# Designing a nanobody against a halobacterial HAD-superfamily hydrolase

This site on a HAD-superfamily hydrolase from Halobacteria asks for several kinds of chemistry at once. A binder must cover helices bearing aromatic and aliphatic side chains, follow a glycine- and proline-containing loop, and fit a polar pocket where aspartates lie near arginines. All structures and binding effects here are computed, so experiments might show something different.

Target sequence: MTELDAVVFDLDSTLCVSTQDDEAIHRAIFERTGIPAFFEPADLHAIDWSALPEAGSERAHYENMYRAVAREVGADPDHAPALAEATVEVMDPAAVAFREGAADALAYARDRYDLALLTNGSEDSQLPKVERLGVADCFETAVCCGPGTGIESKPHPEPFERALDALGTAPERTAYVGDRHDGDVVGAHAAGMRSVWVPTGVPGRDHPEDPDPAPTHRLDGMNELVDIL

Starting nanobody: EVQLVESGGGLVQPGGSLRLSCAASGYIYFINDMGWYRQAPGKGREFVAAITRGGGTEYADSVKGRFTISRDNSKNTVYLQMNSLRAEDTAVYYCAASGPGDSDFDYWGQGTQVTVSS

Backbone model:
Amino acid sequence: MTELDAVVFDLDSTLCVSTQDDEAIHRAIFERTGIPAFFEPADLHAIDWSALPEAGSERAHYENMYRAVAREVGADPDHAPALAEATVEVMDPAAVAFREGAADALAYARDRYDLALLTNGSEDSQLPKVERLGVADCFETAVCCGPGTGIESKPHPEPFERALDALGTAPERTAYVGDRHDGDVVGAHAAGMRSVWVPTGVPGRDHPEDPDPAPTHRLDGMNELVDIL
Amino acid sequence: EVQLVESGGGLVQPGGSLRLSCAASGYIYFINDMGWYRQAPGKGREFVAAITRGGGTEYADSVKGRFTISRDNSKNTVYLQMNSLRAEDTAVYYCAASGPGDSDFDYWGQGTQVTVSS
Repeated sequence: MTELDAVVFDLDSTLCVSTQDDEAIHRAIFERTGIPAFFEPADLHAIDWSALPEAGSERAHYENMYRAVAREVGADPDHAPALAEATVEVMDPAAVAFREGAADALAYARDRYDLALLTNGSEDSQLPKVERLGVADCFETAVCCGPGTGIESKPHPEPFERALDALGTAPERTAYVGDRHDGDVVGAHAAGMRSVWVPTGVPGRDHPEDPDPAPTHRLDGMNELVDIL
Repeated sequence: EVQLVESGGGLVQPGGSLRLSCAASGYIYFINDMGWYRQAPGKGREFVAAITRGGGTEYADSVKGRFTISRDNSKNTVYLQMNSLRAEDTAVYYCAASGPGDSDFDYWGQGTQVTVSS
């Protein structure tokens, strides 16, 4: 490996993945309320979302949604308030776990390099994930960028420059590890950093077969990071 | 699974206005950020604007002062008010959203055509 002083990590789909999907939320709300499940998550696409009443809160929105799906499937819409309350209580945007191989890769890098986090998303959304993973003390800095943060989103150079400035490292001696080509690889390349691309199979992610710009390294999993650092 | 449907595209004269809408469906409590991208023929997809659940915004320099993104969380709908339209704004406009536990845009609509022509 070329001499490196620092490693910058993306958060979502690089270090961690969400543990709450539609099935998990669906199961939890019916378990919490004790109501026998009367629809499948896919049934939510059958309702007329444009016809839902206005709602003054997220709870009211979920109540409207559950009334509509109950009517769609011929069930009792009077379950909706309890399901809406359960939804608000169950939802946890910081319900994340380490991506496979990420914890070991991070521990390896922590012992050898200065580390920073660079993630799209506000501090309010992203820092609770870092706390949940128990890794806040690993990073010299965490750069949270995007709408409402005052810092431009990846691949804009600003957040990369902020991470490099905080680390005090030269771009060519700093590796950026991320899962997306369009934000992570493009941004790291434009900043003169070495890019380590660890794509996922997540639907909707940009996975070009012939990426341009090309990453410095492409890995099949986070477990391989130790082989190139 | 979140699904996104855009509407409001069309043909408009230079200096005119359009309002785009995008409605999300599914378990959408965790629609964190929503945004708009555009793609002109033969070009890559370009960021236009994004908005958080709390109303924080970001705009591409090319549209600042002319476009306004807004959001109705009660309908999980994002809007793009496009004023002072120019020929270079001609593109297919895509709605985007980030899902649960993720701040990157993973869900995309099929797009709506905006054409600015005299």

Numbering is sequential along each chain, not by an antibody scheme. The binder's loops CDR1, CDR2 and CDR3 face the helices, loop and pocket, respectively. Each round mutates the baseline, the best binder so far.

Round 1. T52D leaves the binder's predicted hold on the target about as it was. In CDR2, threonine rests against target P147, whereas aspartate only grazes P147 and G148, suggesting that this packing matters little. The starting design remains the baseline.

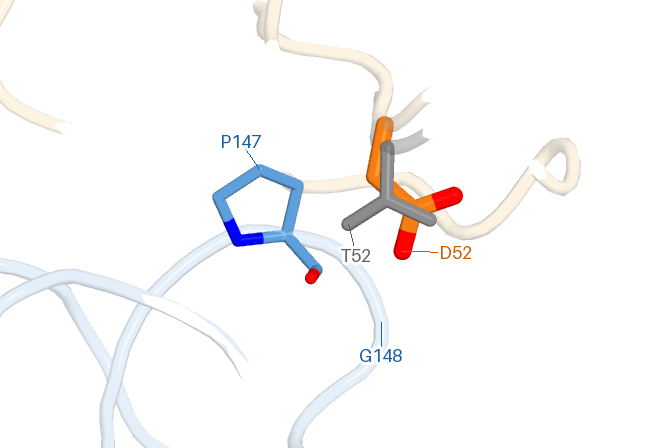
T52D beside target P147 and G148, with the old side chain gray, the new one orange and target residues blue. These views use one predicted model apiece and draw its polar contacts as dashes; the text counts only contacts that most of the models share.

Round 2. With E58S + F105Y in place, predicted binding falls. Binder E58 lies along target G146, P147 and S153 and hydrogen-bonds to S153; the shorter serine keeps only P147. In CDR3, position 105 loses its backbone hydrogen bond to target R180. Either loss could be responsible, and the pair is dropped.

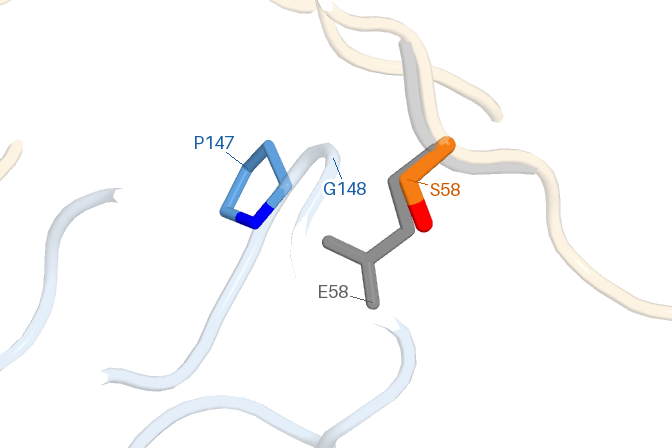
E58S near target P147 and G148, with the old binder overlaid on the new pose.

Round 3. For Y29W + D102P, computed affinity is down. In CDR1, tryptophan keeps target Y62 but trades M91 for S57, E58 and H61. Proline in CDR3 removes a charge near target D12 but loses the packing there, and binder R53 loses its salt bridge to target E58. Neither mutation is kept.

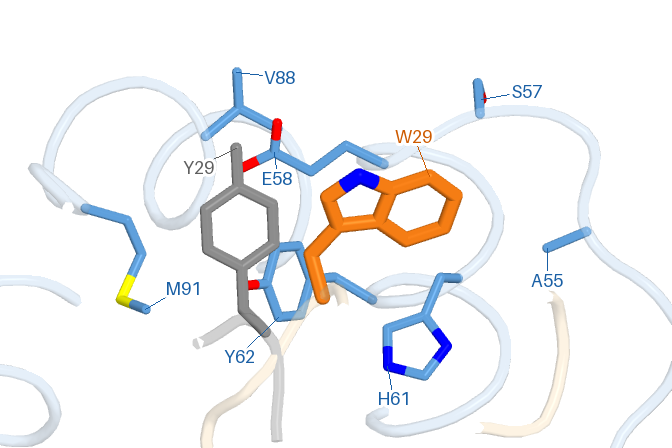
Y29W among target S57, E58, H61, Y62 and M91.

Round 4. Y29V tightens the predicted hold and enters the baseline. Tyrosine lies against target Y62 and M91, while valine finds no lasting partner. Elsewhere, binder Y27, S74 and K75 gain contacts with target Y66, A55 and S50, respectively. The smaller side chain may let the surrounding surface settle better.

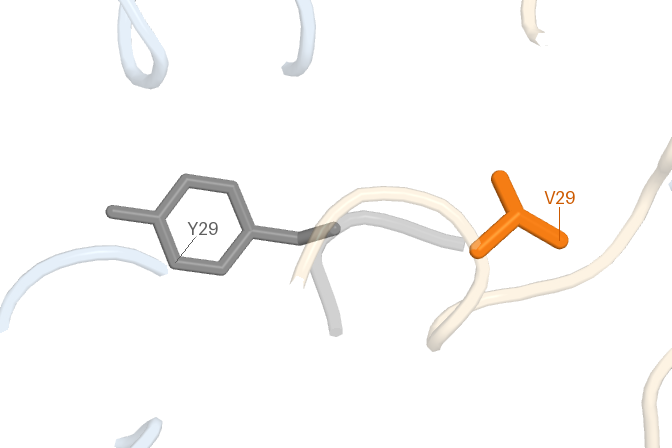
Y29V with the old binder overlaid on the new pose and no target residue near enough to draw.

Round 5. With T52D + P100I in place, modelled binding rises, and both are carried forward. In CDR3, proline only brushes target S18, whereas isoleucine reaches Q20 and M91, plausibly burying more nonpolar surface. Position 52 stays against target P147, and binder K64 gains a salt bridge to target E152.

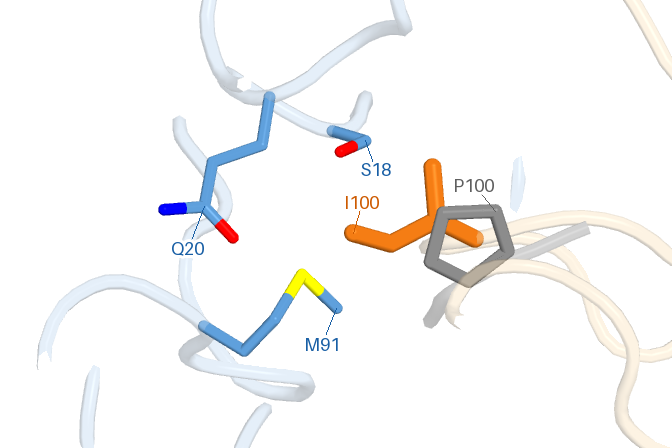
P100I beside target S18, Q20 and M91.

Round 6. For the reversal D52T, computed affinity is essentially flat, so the baseline keeps D52. Both side chains sit against target P147. This agrees with round 1 and points to P100I as the source of the previous gain.

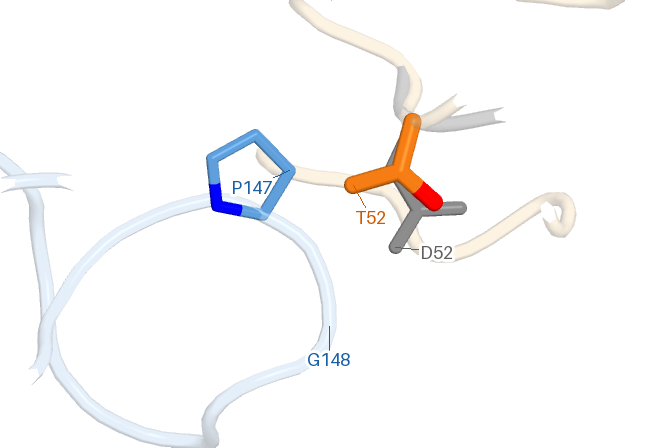
D52T beside target P147 and G148.

Round 7. G56T + D104W leaves the predicted hold much looser and is discarded. CDR2 position 56 skims the target either way. In CDR3, tryptophan presses against target N120 and R180 but lacks aspartate's hydrogen bond to N120, and binder K64 loses its salt bridge. A bulky ring may suit this polar pocket poorly, though it is not tested alone.

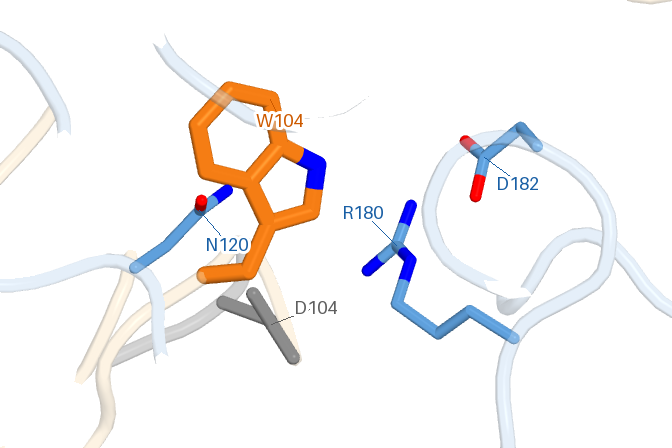
D104W among target N120, R180 and D182.

Round 8. With Y27K + I100V in place, predicted binding falls sharply, and the baseline stands. Valine makes a backbone hydrogen bond to target S18 but gives up isoleucine's packing against Q20 and M91. CDR1 position 27 touches only lightly before and after, so its contacts do not reveal its share of the loss.

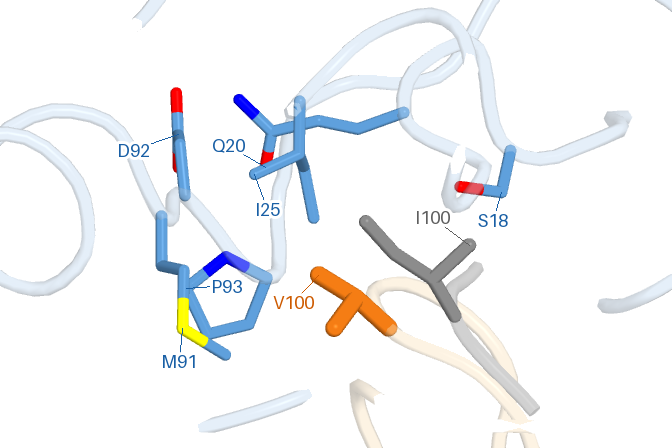
I100V near target S18, Q20 and M91.

Round 9. For T57S + F105S, computed affinity is far down, and neither is kept. CDR2 position 57 still just grazes target P147 and G148. Position 105 loses its backbone hydrogen bond to target R180, while binder S103 and D104 lose contacts with target N120. Phenylalanine may help hold CDR3 in shape.

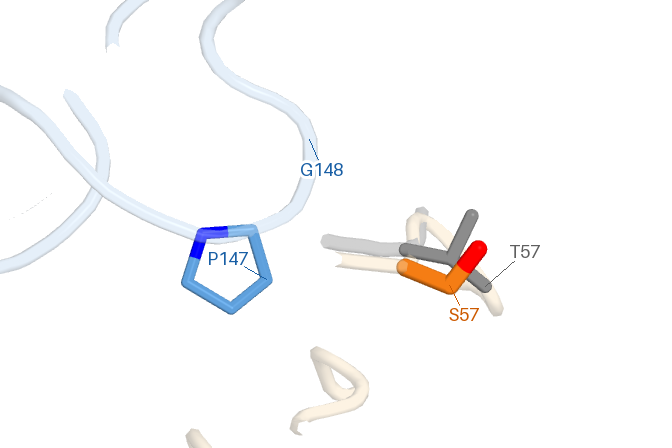
T57S beside target P147 and G148.

Round 10. Y59D + D104N makes the predicted hold tighter and becomes the baseline. Asparagine keeps the hydrogen bond to target N120 and the packing against R180, without placing a negative charge near target D10 and D179. Reduced repulsion is a plausible cause. CDR2 position 59 hardly meets target E152 in either form, but its contribution cannot be excluded.

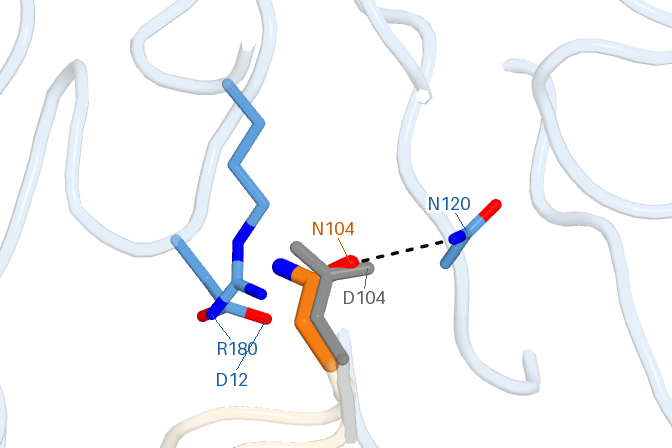
D104N among target D12, N120 and R180.

Round 11. With I28V + E58D in place, modelled binding falls, so both are dropped. Each side chain loses one carbon. In CDR1, valine no longer sits snugly against target M91; in CDR2, aspartate retains hydrogen bonds to target S153 but loses packing against E152 and S153. Reach may matter at either position.

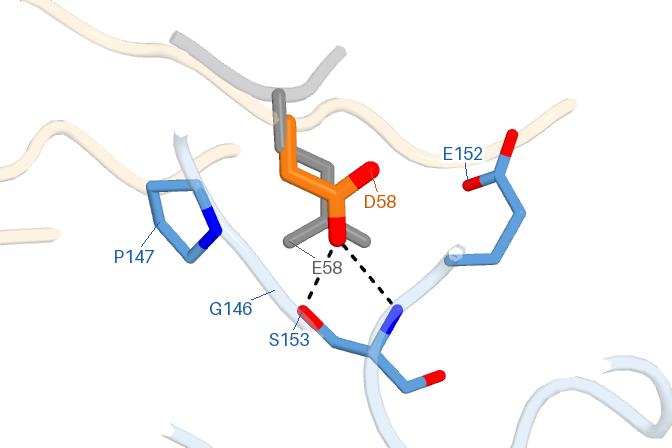
Binder mutation E58D beside target G146, P147, E152 and S153.

Round 12. G26L + Y27S loosens the predicted hold greatly and is rejected. In this baseline, binder Y27 nestles among target I25, F39, L44, M65, Y66 and their neighbours, and hydrogen-bonds to target H26. Serine merely brushes target D22, and the new leucine makes no stable contact. Emptying this largely hydrophobic pocket probably hurts, though losing glycine's flexibility may too.

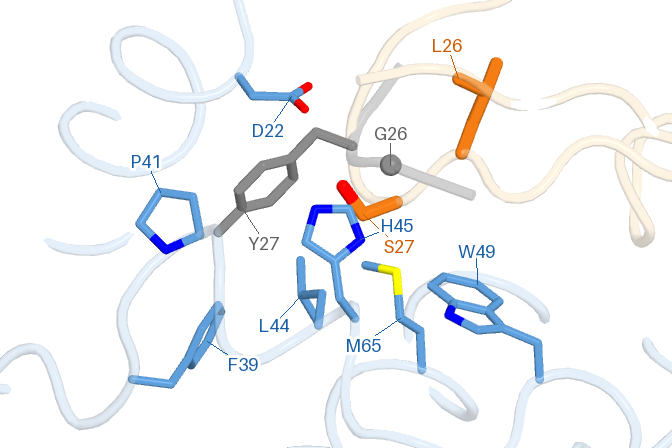
G26L + Y27S near target D22, F39, L44, W49 and M65.

Round 13. For I100F + N104D, computed affinity is about level, leaving the baseline unchanged. Phenylalanine adds target I25 and M91 to isoleucine's current partners Q20, D92 and P93. Aspartate restores a negative charge near target D10, and binder D102 and S103 lose hydrogen bonds. The effects may cancel, or both may be small.

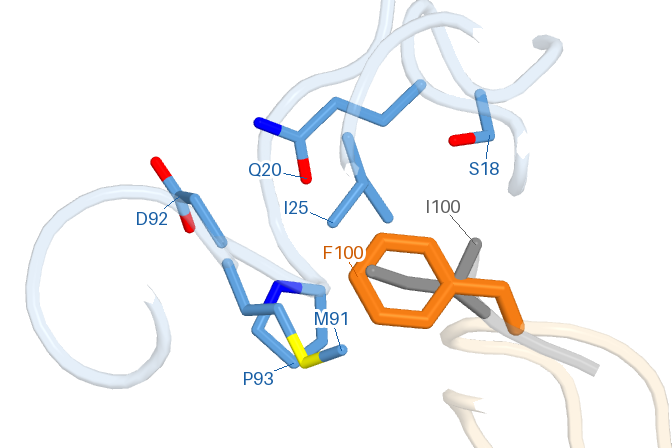
I100F among target Q20, I25, M91, D92 and P93.

Round 14. G101S + N104Q leaves the predicted hold looser and is not kept. In CDR3, serine adds hydrogen bonds to the backbone of target D92 and P93, while glutamine exchanges the bond to target N120 for bonds to D12, D179 and R180. These local gains do not explain the decline, though binder Y27 and F30 lose contacts elsewhere.

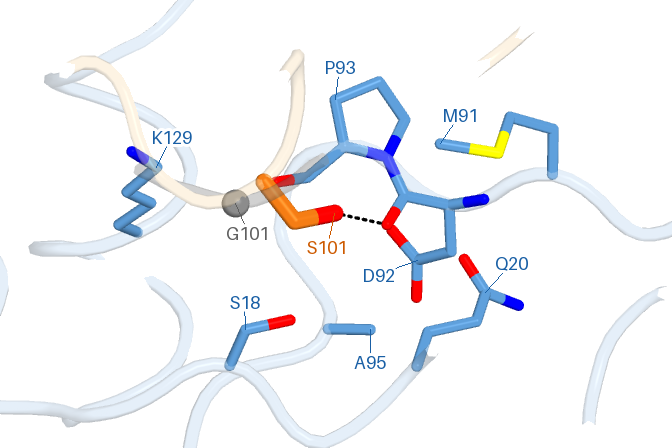
G101S near target D92, P93 and K129.

Round 15. With I51E + D102H in place, predicted binding falls, and the baseline stays. Histidine remains against target D12 but lacks aspartate's hydrogen bond to S13 and salt bridge to R205. Position 51 scarcely touches the target, yet nearby binder T57 loses its backbone bond to target G148, so glutamate may also disturb CDR2.

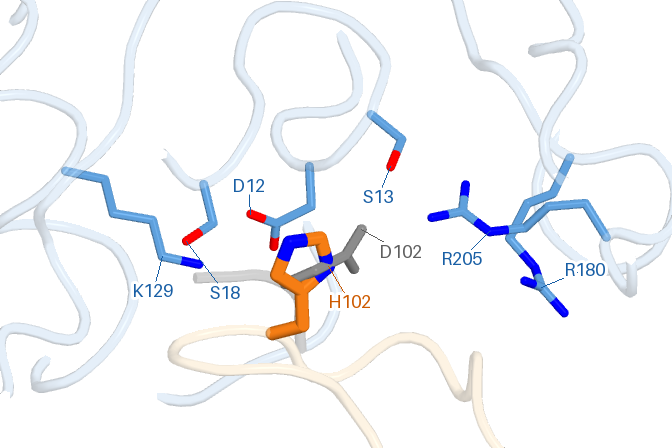
D102H among target D12, S13 and R205.

The best design is the round 10 baseline, carrying Y29V + T52D + Y59D + P100I + D104N. It is predicted to bind far better than the start, with a confidently modelled interface.

Final sequence: EVQLVESGGGLVQPGGSLRLSCAASGYIVFINDMGWYRQAPGKGREFVAAIDRGGGTEDADSVKGRFTISRDNSKNTVYLQMNSLRAEDTAVYYCAASGIGDSNFDYWGQGTQVTVSS

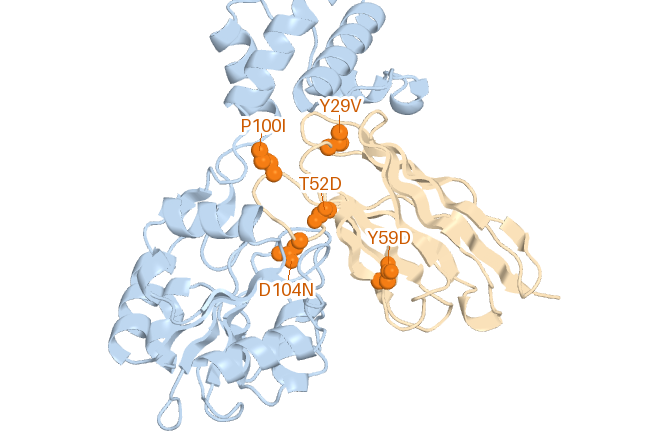
The final complex, with the target pale blue, the binder pale orange and side chains that differ from the start as orange spheres.

Against the target's helices, the predictions favor an aromatic binder Y27 in the hydrophobic pocket, a compact valine at 29 and a substantial nonpolar side chain such as isoleucine at 100. Along the target loop, they favor keeping binder E58 within reach of target S153, while position 52 accepts threonine or aspartate.

In the polar pocket, they favor a neutral binder N104 bonded to target N120, an acidic D102 paired with target R205, and F105 with its backbone bonded to target R180. Designs that replace binder Y27 or F105, shorten E58 or put larger side chains at 104 are predicted to bind less well. These warnings all come from paired mutations, so they are provisional, but the predictions favor avoiding such changes.